The target is an inhibitor I9 domain-containing protein from Sclerotiniaceae: MPQYIITVGEDSTKSKAPEKYEAAVKDIKEKGGSVADEFDWGFIVNFPDDSISVSSIMENKTYETIEDGNGKVTTQNK

The starting antibody Fv, numbered sequentially along each chain, is: VH: QVQLVQSGAEVKKPGASVKVSCKASGYTFTEYGMNWVRQAPRQGLEWMGMILLRSGVPRYAQKFKDRVTMTRDTSTSTVYMELSSLRSEDTAVYYCARSDLPDTRLAFDYWGQGTLVTVSS VL: DIVMTQTPLSLSVTPGQPASISCRSSESLVDSRGNNKLYWYLHKPGQPPQLLIYLASNRYSGVPDRFSGSGSGTDFTLKISRVEAEDVGVYYCMQSDSLPLTFGGGTKVEIK

Computed backbone of the complex, before any changes:
């Protein structure tokens, strides 16, 4: 199962914005992912193959960067 | 075999900058994070910051945020830590340490040999 | 910042006897998945620090089974069942639950 590395914005870290961070964890689960690990700066998640697009995940502005299972890094717009 | 090799010792004057390098080998460089930890004489270990090596995203301890820059060069598998506006209390041994994200979840499983930076007037 | 408090500051141990080192955090280190984000390192003279224990209780590869970690939440312990000469050095706990990552003040272990 491919893993994604997701960073949250510096104002959305677990320590600075725990409620926003928790909402991000919930968002991942609602999109069909599972959280493999949590860090202050983000989390590692699993998504089933072809279950979600990076652009769909990035609709949530809490995320700063997403590294997919192939190592491609996508950065938040705007 | 995993190896982290750091640049040699440096002597600096107050107000100067230092840039320490850490060259990684024996593993897929971009799949991990890199941390910088220092130890001043007769002191404990102090974390300075980290960088995710594929994305290049750094995270700094607030104490150093205005003076530290961490970068990497994926083509040479090398991480850099630059500390500016040096003062005598920055005299320390500086270590790079790899974060093993998939297995030990931010444990520092391999460390460089350390780089002594001496700041003296 | 999460403050990590180690006790004792130093420990002088007769060879072959047990040693116990305490680490207490100012905040809980348990994440939402139940993992305790607590690590133990040994800093031997003349060497870089080395990883002993990750996630409170798991021995890192190659670490002798005389080392064991335990605890949860805010209270953690490293035990050495029989101290050997090669175990001399300074032991540090570290937390990775929140940035900045912080270490305990260290516990010096020496042979008497």
């Amino acid at each position: 199962m491919p893993q994604y590395i997701i960073t949250v914005g510096e104002d959305s870290t677990k320590s600075k914005a725990p409620e926003k961070y928790e909402a991000a964890v919930k968002d991942i689960k609602e999109k069909g992912g599972s959280v493999a690990d949590e860090f202050d700066w983000g989390f590692i998640v699993n998504f089933p193959d072809d279950s979600i697009s990076v652009s769909s995940i990035m609709e949530n502005k809490t995320y700063e960067t997403i590294e997919d299972g192939n190592g491609k890094v996508t950065t938040q717009n705007k | 075999q995993v190896q982290l090799v750091q640049s040699g010792a440096e002597v600096k004057k107050p107000g100067a900058s230092v840039k320490v390098s850490c060259k990684a080998s024996g593993y897929t460089f971009t799949e991990y994070g890199m941390n910088w930890v220092r130890q001043a004489p007769r002191q404990g270990l102090e974390w300075m910051g980290m960088i995710l090596l594929r994305s290049g995203v750094p995270r700094y301890a607030q104490k150093f945020k205005d003076r530290v820059t961490m970068t990497r060069d994926t083509s040479t598998s090398t991480v850099y830590m630059e500390l500016s506006s040096l003062r005598s209390e920055d005299t320390a041994v500086y270590y790079c340490a790899r974060s093993d994200l998939p297995d030990t979840r931010l444990a520092f499983d391999y460390w460089g040999q350390g780089t002594l930076v001496t700041v003296s007037s | 910042d999460i403050v990590m408090t180690q006790t004792p500051l130093s420990l002088s141990v007769t060879p072959g006897q047990p040693a116990s080192i305490s680490c207490r955090s100012s905040e809980s280190l348990v994440d939402s998945r139940g993992n305790n984000k607590l690590y133990w390192y040994l800093h031997k003279p003349g060497q870089p620090p080395q990883l002993l224990i990750y996630l409170a209780s798991n021995r890192y590869s190659g670490v002798p089974d005389r080392f064991s970690g335990s605890g949860s939440g805010t209270d953690f312990t490293l035990k050495i069942s029989r101290v050997e000469a090669e175990d001399v050095g300074v032991y540090y706990c570290m937390q990775s639950d929140s940035l900045p990552l912080t270490f305990g003040g260290g516990t010096k272990v020496e042979i008497k």

All structures and binding effects described here are computed predictions, and none has been measured.

The first mutant carries S32R in VL CDR-L1, where Ser32 hydrogen-bonds to target Glu38. It ranks higher than the starting design and becomes the current lead, the design on which further swaps are made and against which they are judged. Arg32 forms salt bridges with target Glu22 and Glu38 and lies against Val25. A long, positive side chain probably suits this spot because it can reach acidic groups beyond the range of serine.

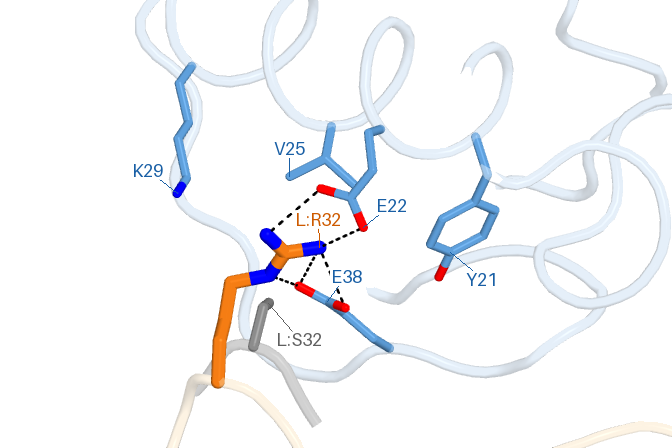
VL S32R is shown with the old side chain in gray, the new one in orange, and target Tyr21, Glu22, Val25, Lys29 and Glu38 in blue. These views use one predicted model apiece and draw its polar contacts as dashes; a bond that most other predictions lack is treated as absent in the text.

In VL CDR-L3, D97Y replaces an aspartate that forms a salt bridge with target Lys14. The mutant ranks lower, so Asp97 stays. Tyrosine still rests against the lysine but offers it no opposite charge, which suggests that the charge pair is worth more here than added surface.

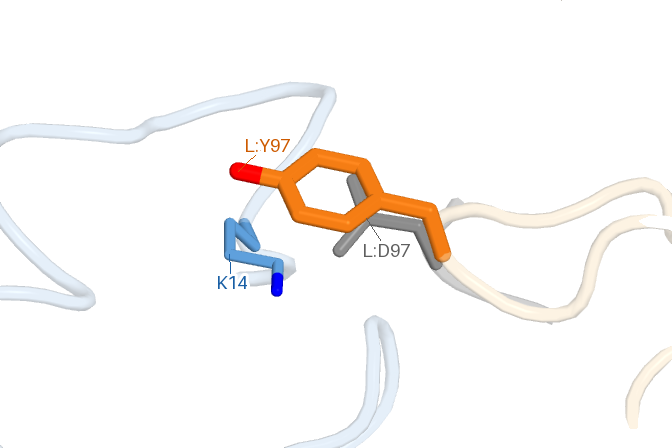
VL D97Y is shown beside target Lys14.

The swap P102Y changes a proline in VH CDR-H3 that has no lasting contact with the target. This mutant ranks far higher and takes over as the current lead. Tyr102 lies against Gln3 and Ile44 on the target's strands. The ring may cover surface that proline leaves bare, although removing proline's constraint on the backbone could also let the loop settle differently.

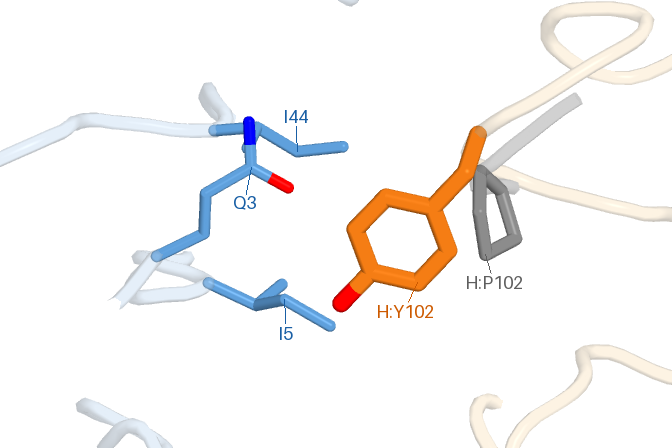
VH P102Y is shown with target Gln3, Ile5 and Ile44.

Further along the same loop, VH R105E reverses the charge of an arginine that touches target Asp37 and forms a salt bridge with it. The result ranks lower and is set aside. Glu105 remains against Asp37, bringing negative charges together, and the bridge from VL Lys37 to that aspartate also disappears. Electrostatic repulsion is the likely cause.

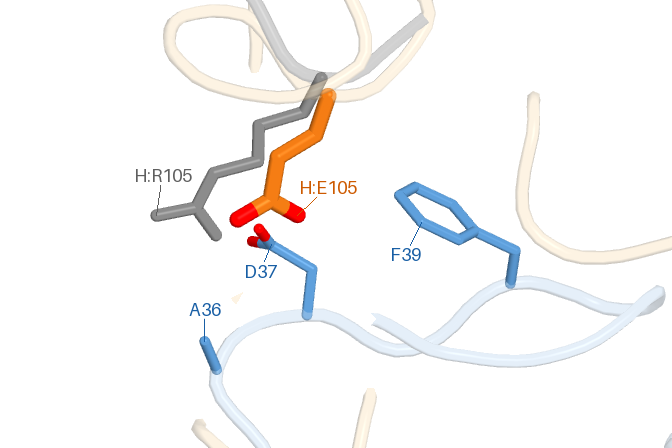
VH R105E is shown with target Ala36, Asp37 and Phe39.

The next mutant combines R32T and L99F in VL. In the current lead, Arg32 pairs with target Glu22 and Glu38, while Leu99 sits against target Asp40 and Trp41. Together the swaps rank lower, and neither is kept. Thr32 hydrogen-bonds to Glu38 but cannot form salt bridges. Phe99 keeps the leucine's neighbors and adds backbone hydrogen bonds to target Ser15 and Asp40, while VH Met50 and VH Leu101 lose touch with Trp41. Either the missing charge or the disturbed fit around the tryptophan could be responsible.

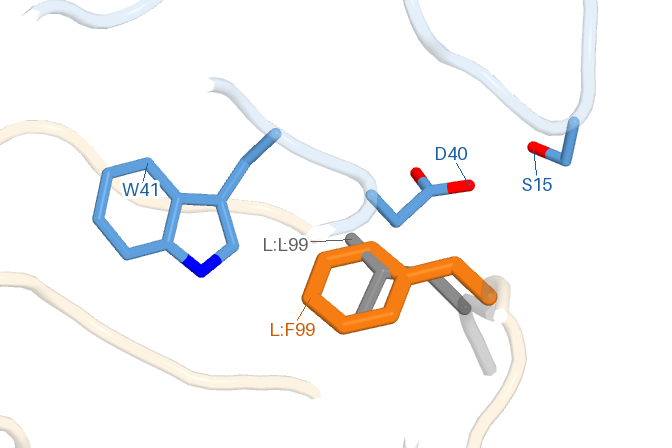
VL L99F is shown with target Ser15, Asp40 and Trp41.

VH R105W puts a large aromatic residue in place of the arginine paired with target Asp37. It ranks far lower than the current lead, which keeps Arg105. Trp105 touches the aspartate without balancing its charge, and VH Leu101 loses contact with target Trp41. Since the drop exceeds that seen with glutamate, charge alone seems an insufficient explanation, and the rigid ring may also fit poorly.

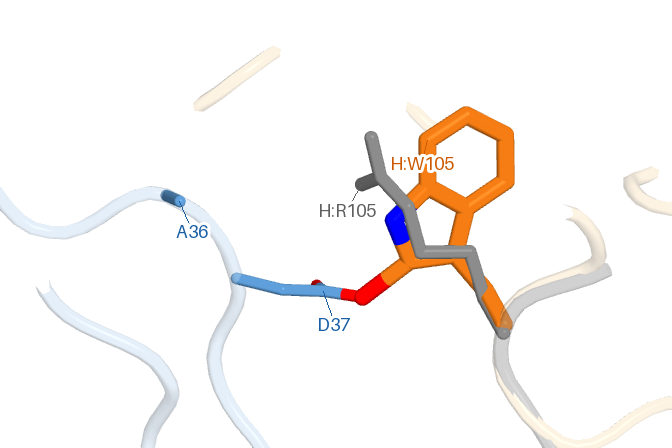
VH R105W is shown beside target Ala36 and Asp37.

Another mutant pairs VH L52I with VL N35D. Leu52, in CDR-H2, rests on target Trp41, whereas Asn35, in CDR-L1, makes no persistent contact. The pair ranks lower and is dropped. Ile52 touches target Thr7 as well as Trp41, and Asp35 stays out of contact. Among several shifts nearby, VH Met50 leaves Trp41, and VL Arg33 gains a salt bridge to target Asp37 as VL Lys37 loses its own. Isoleucine's branching near the backbone may unsettle the packing, but this mutant cannot separate the swaps.

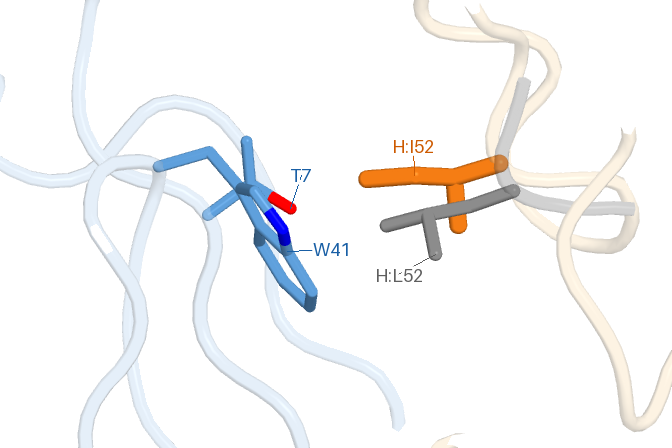
VH L52I is shown with target Thr7 and Trp41.

With VH R105K, the arginine that bridges to target Asp37 becomes a lysine. The mutant ranks about level with the current lead and is not adopted. Lys105 preserves both the contact and the salt bridge. Set beside the glutamate and tryptophan mutants, this suggests that the position favors a flexible, positive side chain, with no special need for arginine.

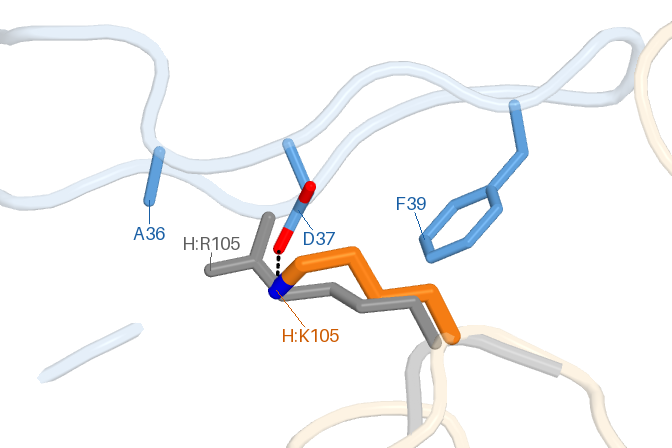
VH R105K is shown with target Ala36, Asp37 and Phe39.

In VL CDR-L1, R33I replaces an arginine that hydrogen-bonds to the backbone of target Val35 and Ala36 and leans on Ala36. The rank is essentially unchanged, and Arg33 remains. Ile33 gives up the hydrogen bonds but nestles against both residues, so nonpolar contact may roughly compensate for the polar bonds.

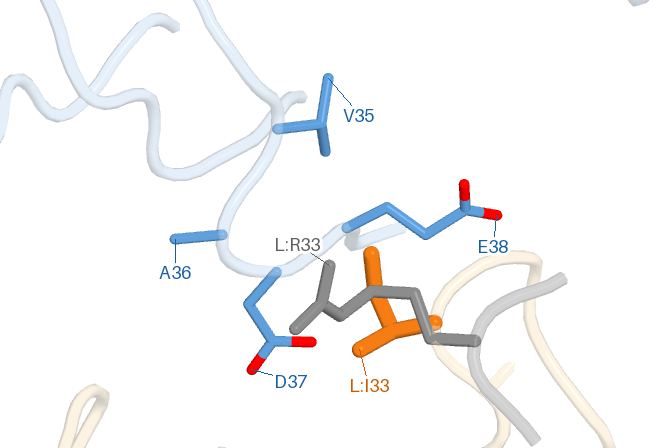
VL R33I is shown with target Val35, Ala36, Asp37 and Glu38.

VH L106F enlarges a CDR-H3 leucine that lies against target Phe39. This mutant ranks about the same as the current lead, and the leucine is retained. Phe106 reaches target Trp41 in addition to Phe39. The site appears to accept either hydrophobic side chain, with no evident benefit from the extra contact.

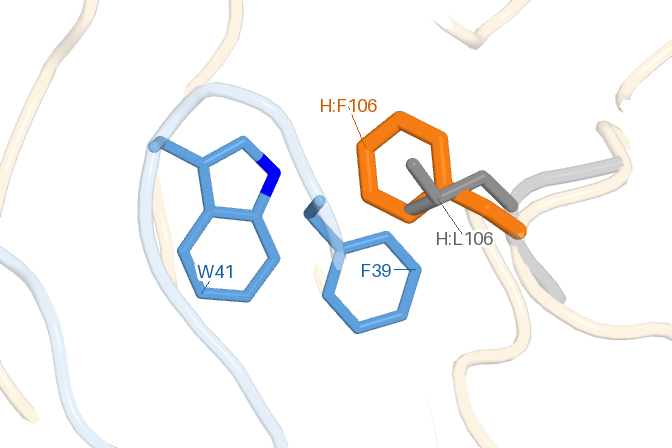
VH L106F is shown beside target Phe39 and Trp41.

The swaps R54N and L101V come together in VH. Arg54, in CDR-H2, forms a salt bridge with target Glu67 and touches Gly71 and Val73, while Leu101, in CDR-H3, meets target Trp41. The combination ranks lower and is not carried forward. Asn54 hydrogen-bonds to Glu67 and the backbone of Gly71, and Val101 contacts target Phe39 and Ile44 instead of Trp41. Losing the charge pair, the tryptophan contact or both plausibly outweighs these new interactions.

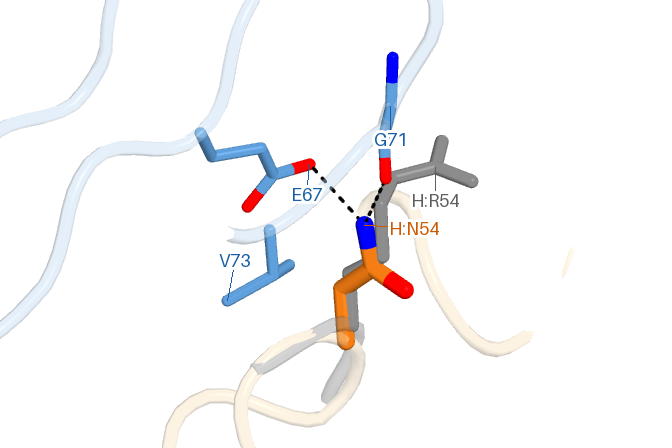
VH R54N is shown with target Glu67, Gly71 and Val73.

VL N35D is then made alone, at the asparagine that has no stable partner on the target. It ranks neither clearly higher nor lower, and Asn35 stays. The aspartate likewise finds no partner. The earlier drop with VH L52I therefore probably arises from the isoleucine, alone or in combination with this swap.

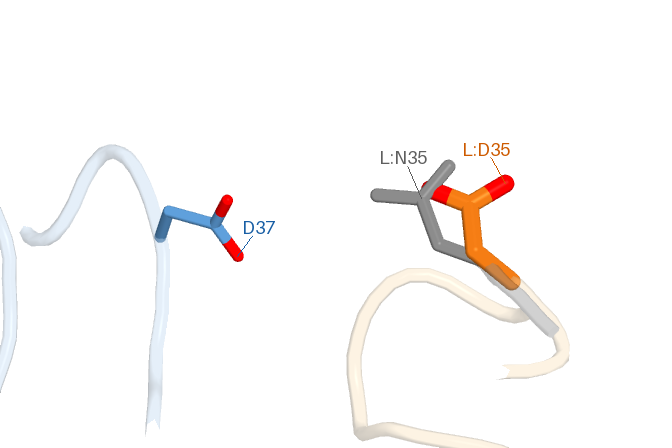
VL N35D is shown with target Asp37.

VH Y102V is next combined with VL S98K. Tyr102 lies against target Gln3 and Ile44, and Ser98, in CDR-L3, only grazes target Ser15 and Asp40. The mutant ranks on a par with the current lead, which stays as it is. Val102 keeps just a marginal contact with Ile44, while Lys98 extends along target Lys14 and Ser15. A gain in VL may offset a loss in VH, or much of the benefit of P102Y may come from removing proline. The contacts do not decide between these readings.

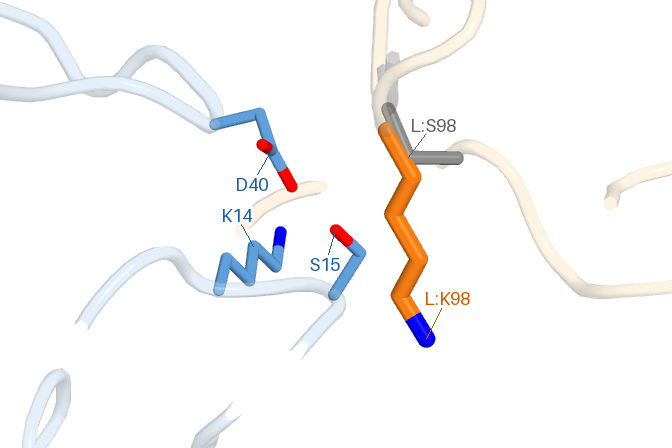
VL S98K is shown with target Lys14, Ser15 and Asp40.

In VH CDR-H2, R59L replaces an arginine that hydrogen-bonds to the backbone of target Val8, touches Glu10 and Trp41, and forms a salt bridge with Glu64. The mutant ranks lower, leaving Arg59 in place. Leu59 retains only the contact with Trp41, and VH Met50 loses its own contact with that ring. A shorter, nonpolar side chain seems a poor match for this acidic patch.

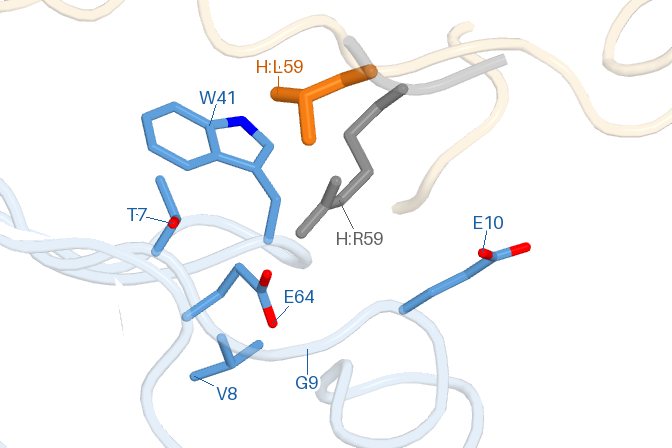
VH R59L is shown with target residues including Val8, Glu10, Trp41 and Glu64.

VH M50Y changes the CDR-H2 methionine that rests on target Trp41. Compared with the current lead it ranks lower, and Met50 is kept. Tyr50 still touches Trp41, so the contacts do not explain the result. Flexible methionine may simply conform to the tryptophan more easily than a rigid ring does.

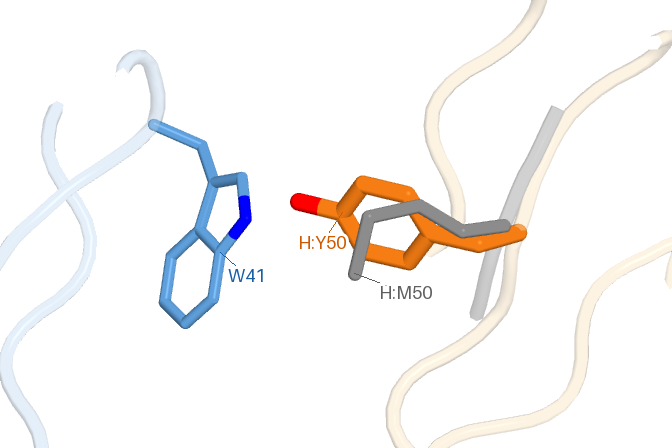
VH M50Y is shown beside target Trp41.

In VL CDR-L3, S98L and L101Y are made together. Ser98 brushes target Ser15 and Asp40, and VL Leu101 has no sustained contact with the target. This mutant ranks higher, and both swaps enter the current lead. Leu98 lies along target Lys14 and Ser15, while Tyr101 hydrogen-bonds to target Trp41. In VH, Leu101 gains contact with target Ile5 and Tyr102 leaves Gln3. Better coverage of the target's Lys14 loop and a polar partner for the tryptophan may both help, but neither swap is tested alone.

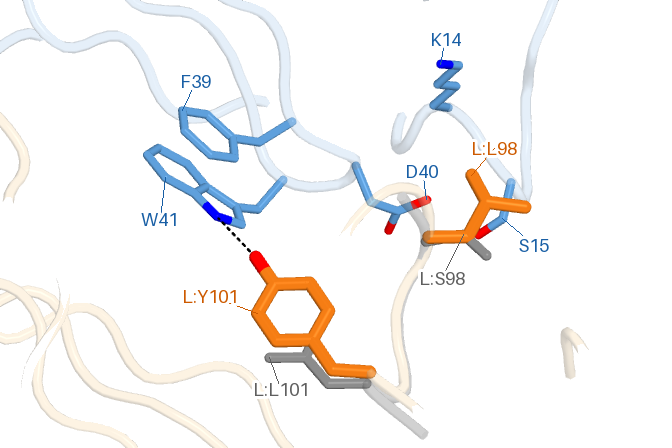
VL S98L and L101Y are shown with target Lys14, Ser15, Phe39, Asp40 and Trp41.

On this background, VH R59L is paired with VH L101W. Arg59 here bridges to target Glu10 and Glu64 and bonds to the backbone of Val8, while VH Leu101 touches target Ile5 and Trp41. The pair ranks lower and is not kept. Trp101 spreads over target Ile5, Phe39, Trp41 and Ile44, but Leu59 touches only Trp41. VH Met50 also loses Trp41, and VH Tyr102 loses Ile5. Because R59L ranks lower by itself on the previous lead, it probably contributes again, and the effect of L101W remains unresolved.

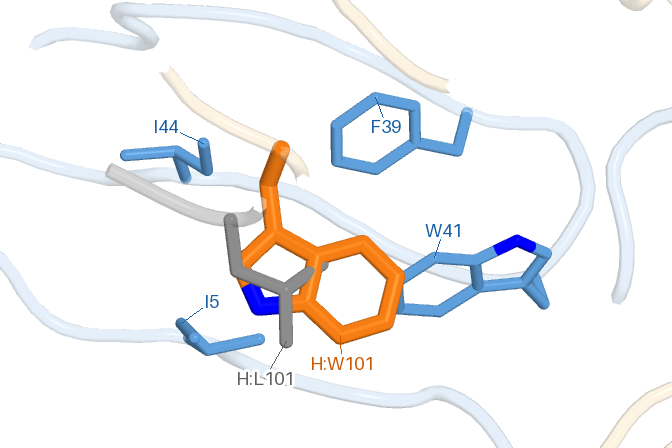
VH L101W is shown with target Ile5, Phe39, Trp41 and Ile44.

The best design overall carries VH P102Y with VL S32R, S98L and L101Y. It ranks far higher than the start, and its interface is predicted with confidence. Its sequence is: VH: QVQLVQSGAEVKKPGASVKVSCKASGYTFTEYGMNWVRQAPRQGLEWMGMILLRSGVPRYAQKFKDRVTMTRDTSTSTVYMELSSLRSEDTAVYYCARSDLYDTRLAFDYWGQGTLVTVSS VL: DIVMTQTPLSLSVTPGQPASISCRSSESLVDRRGNNKLYWYLHKPGQPPQLLIYLASNRYSGVPDRFSGSGSGTDFTLKISRVEAEDVGVYYCMQSDLLPYTFGGGTKVEIK

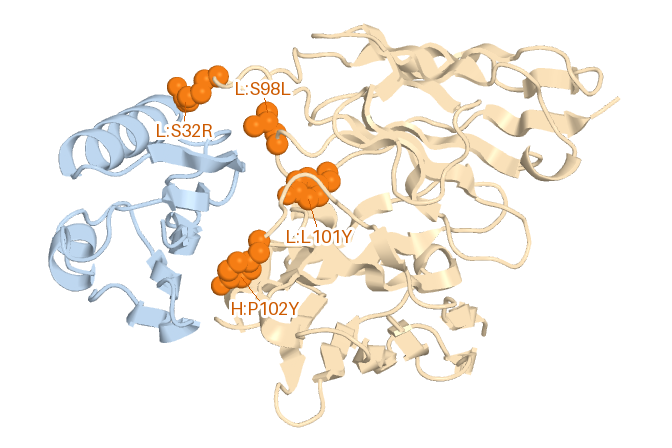
The whole final complex is shown with the target in pale blue, the binder in pale orange, and the side chains that differ from the start as orange spheres.

The predictions favor a binder that meets this target's acidic residues with long, positive side chains. VL Arg32 pairs with target Glu38, VH Arg59 with Glu10 and Glu64, VH Arg54 with Glu67, and VL Lys37 with Asp37, although only the first two are tested singly. At VH position 105, arginine or lysine is preferred, even though the final model shows VH Thr104, rather than Arg105, against Asp37. Opposite target Lys14, the predictions favor the negative charge of VL Asp97.

Around target Trp41, the favored arrangement is a snug set of moderately sized hydrophobic residues: VH Met50, Leu52 and Leu101, with VL Leu99. VL Tyr101 and Leu98, favored as a pair, add a hydrogen bond to that tryptophan and contact with target Lys14 and Ser15. At VH position 102, which faces target Ile5 in the final model, tyrosine is strongly preferred to proline.

The predictions argue against an acidic or bulky aromatic residue at VH position 105, tyrosine at VH position 50, and trading the salt bridges of VH Arg59 or VL Asp97 for uncharged contact. Touching more of the target does not by itself improve predicted binding.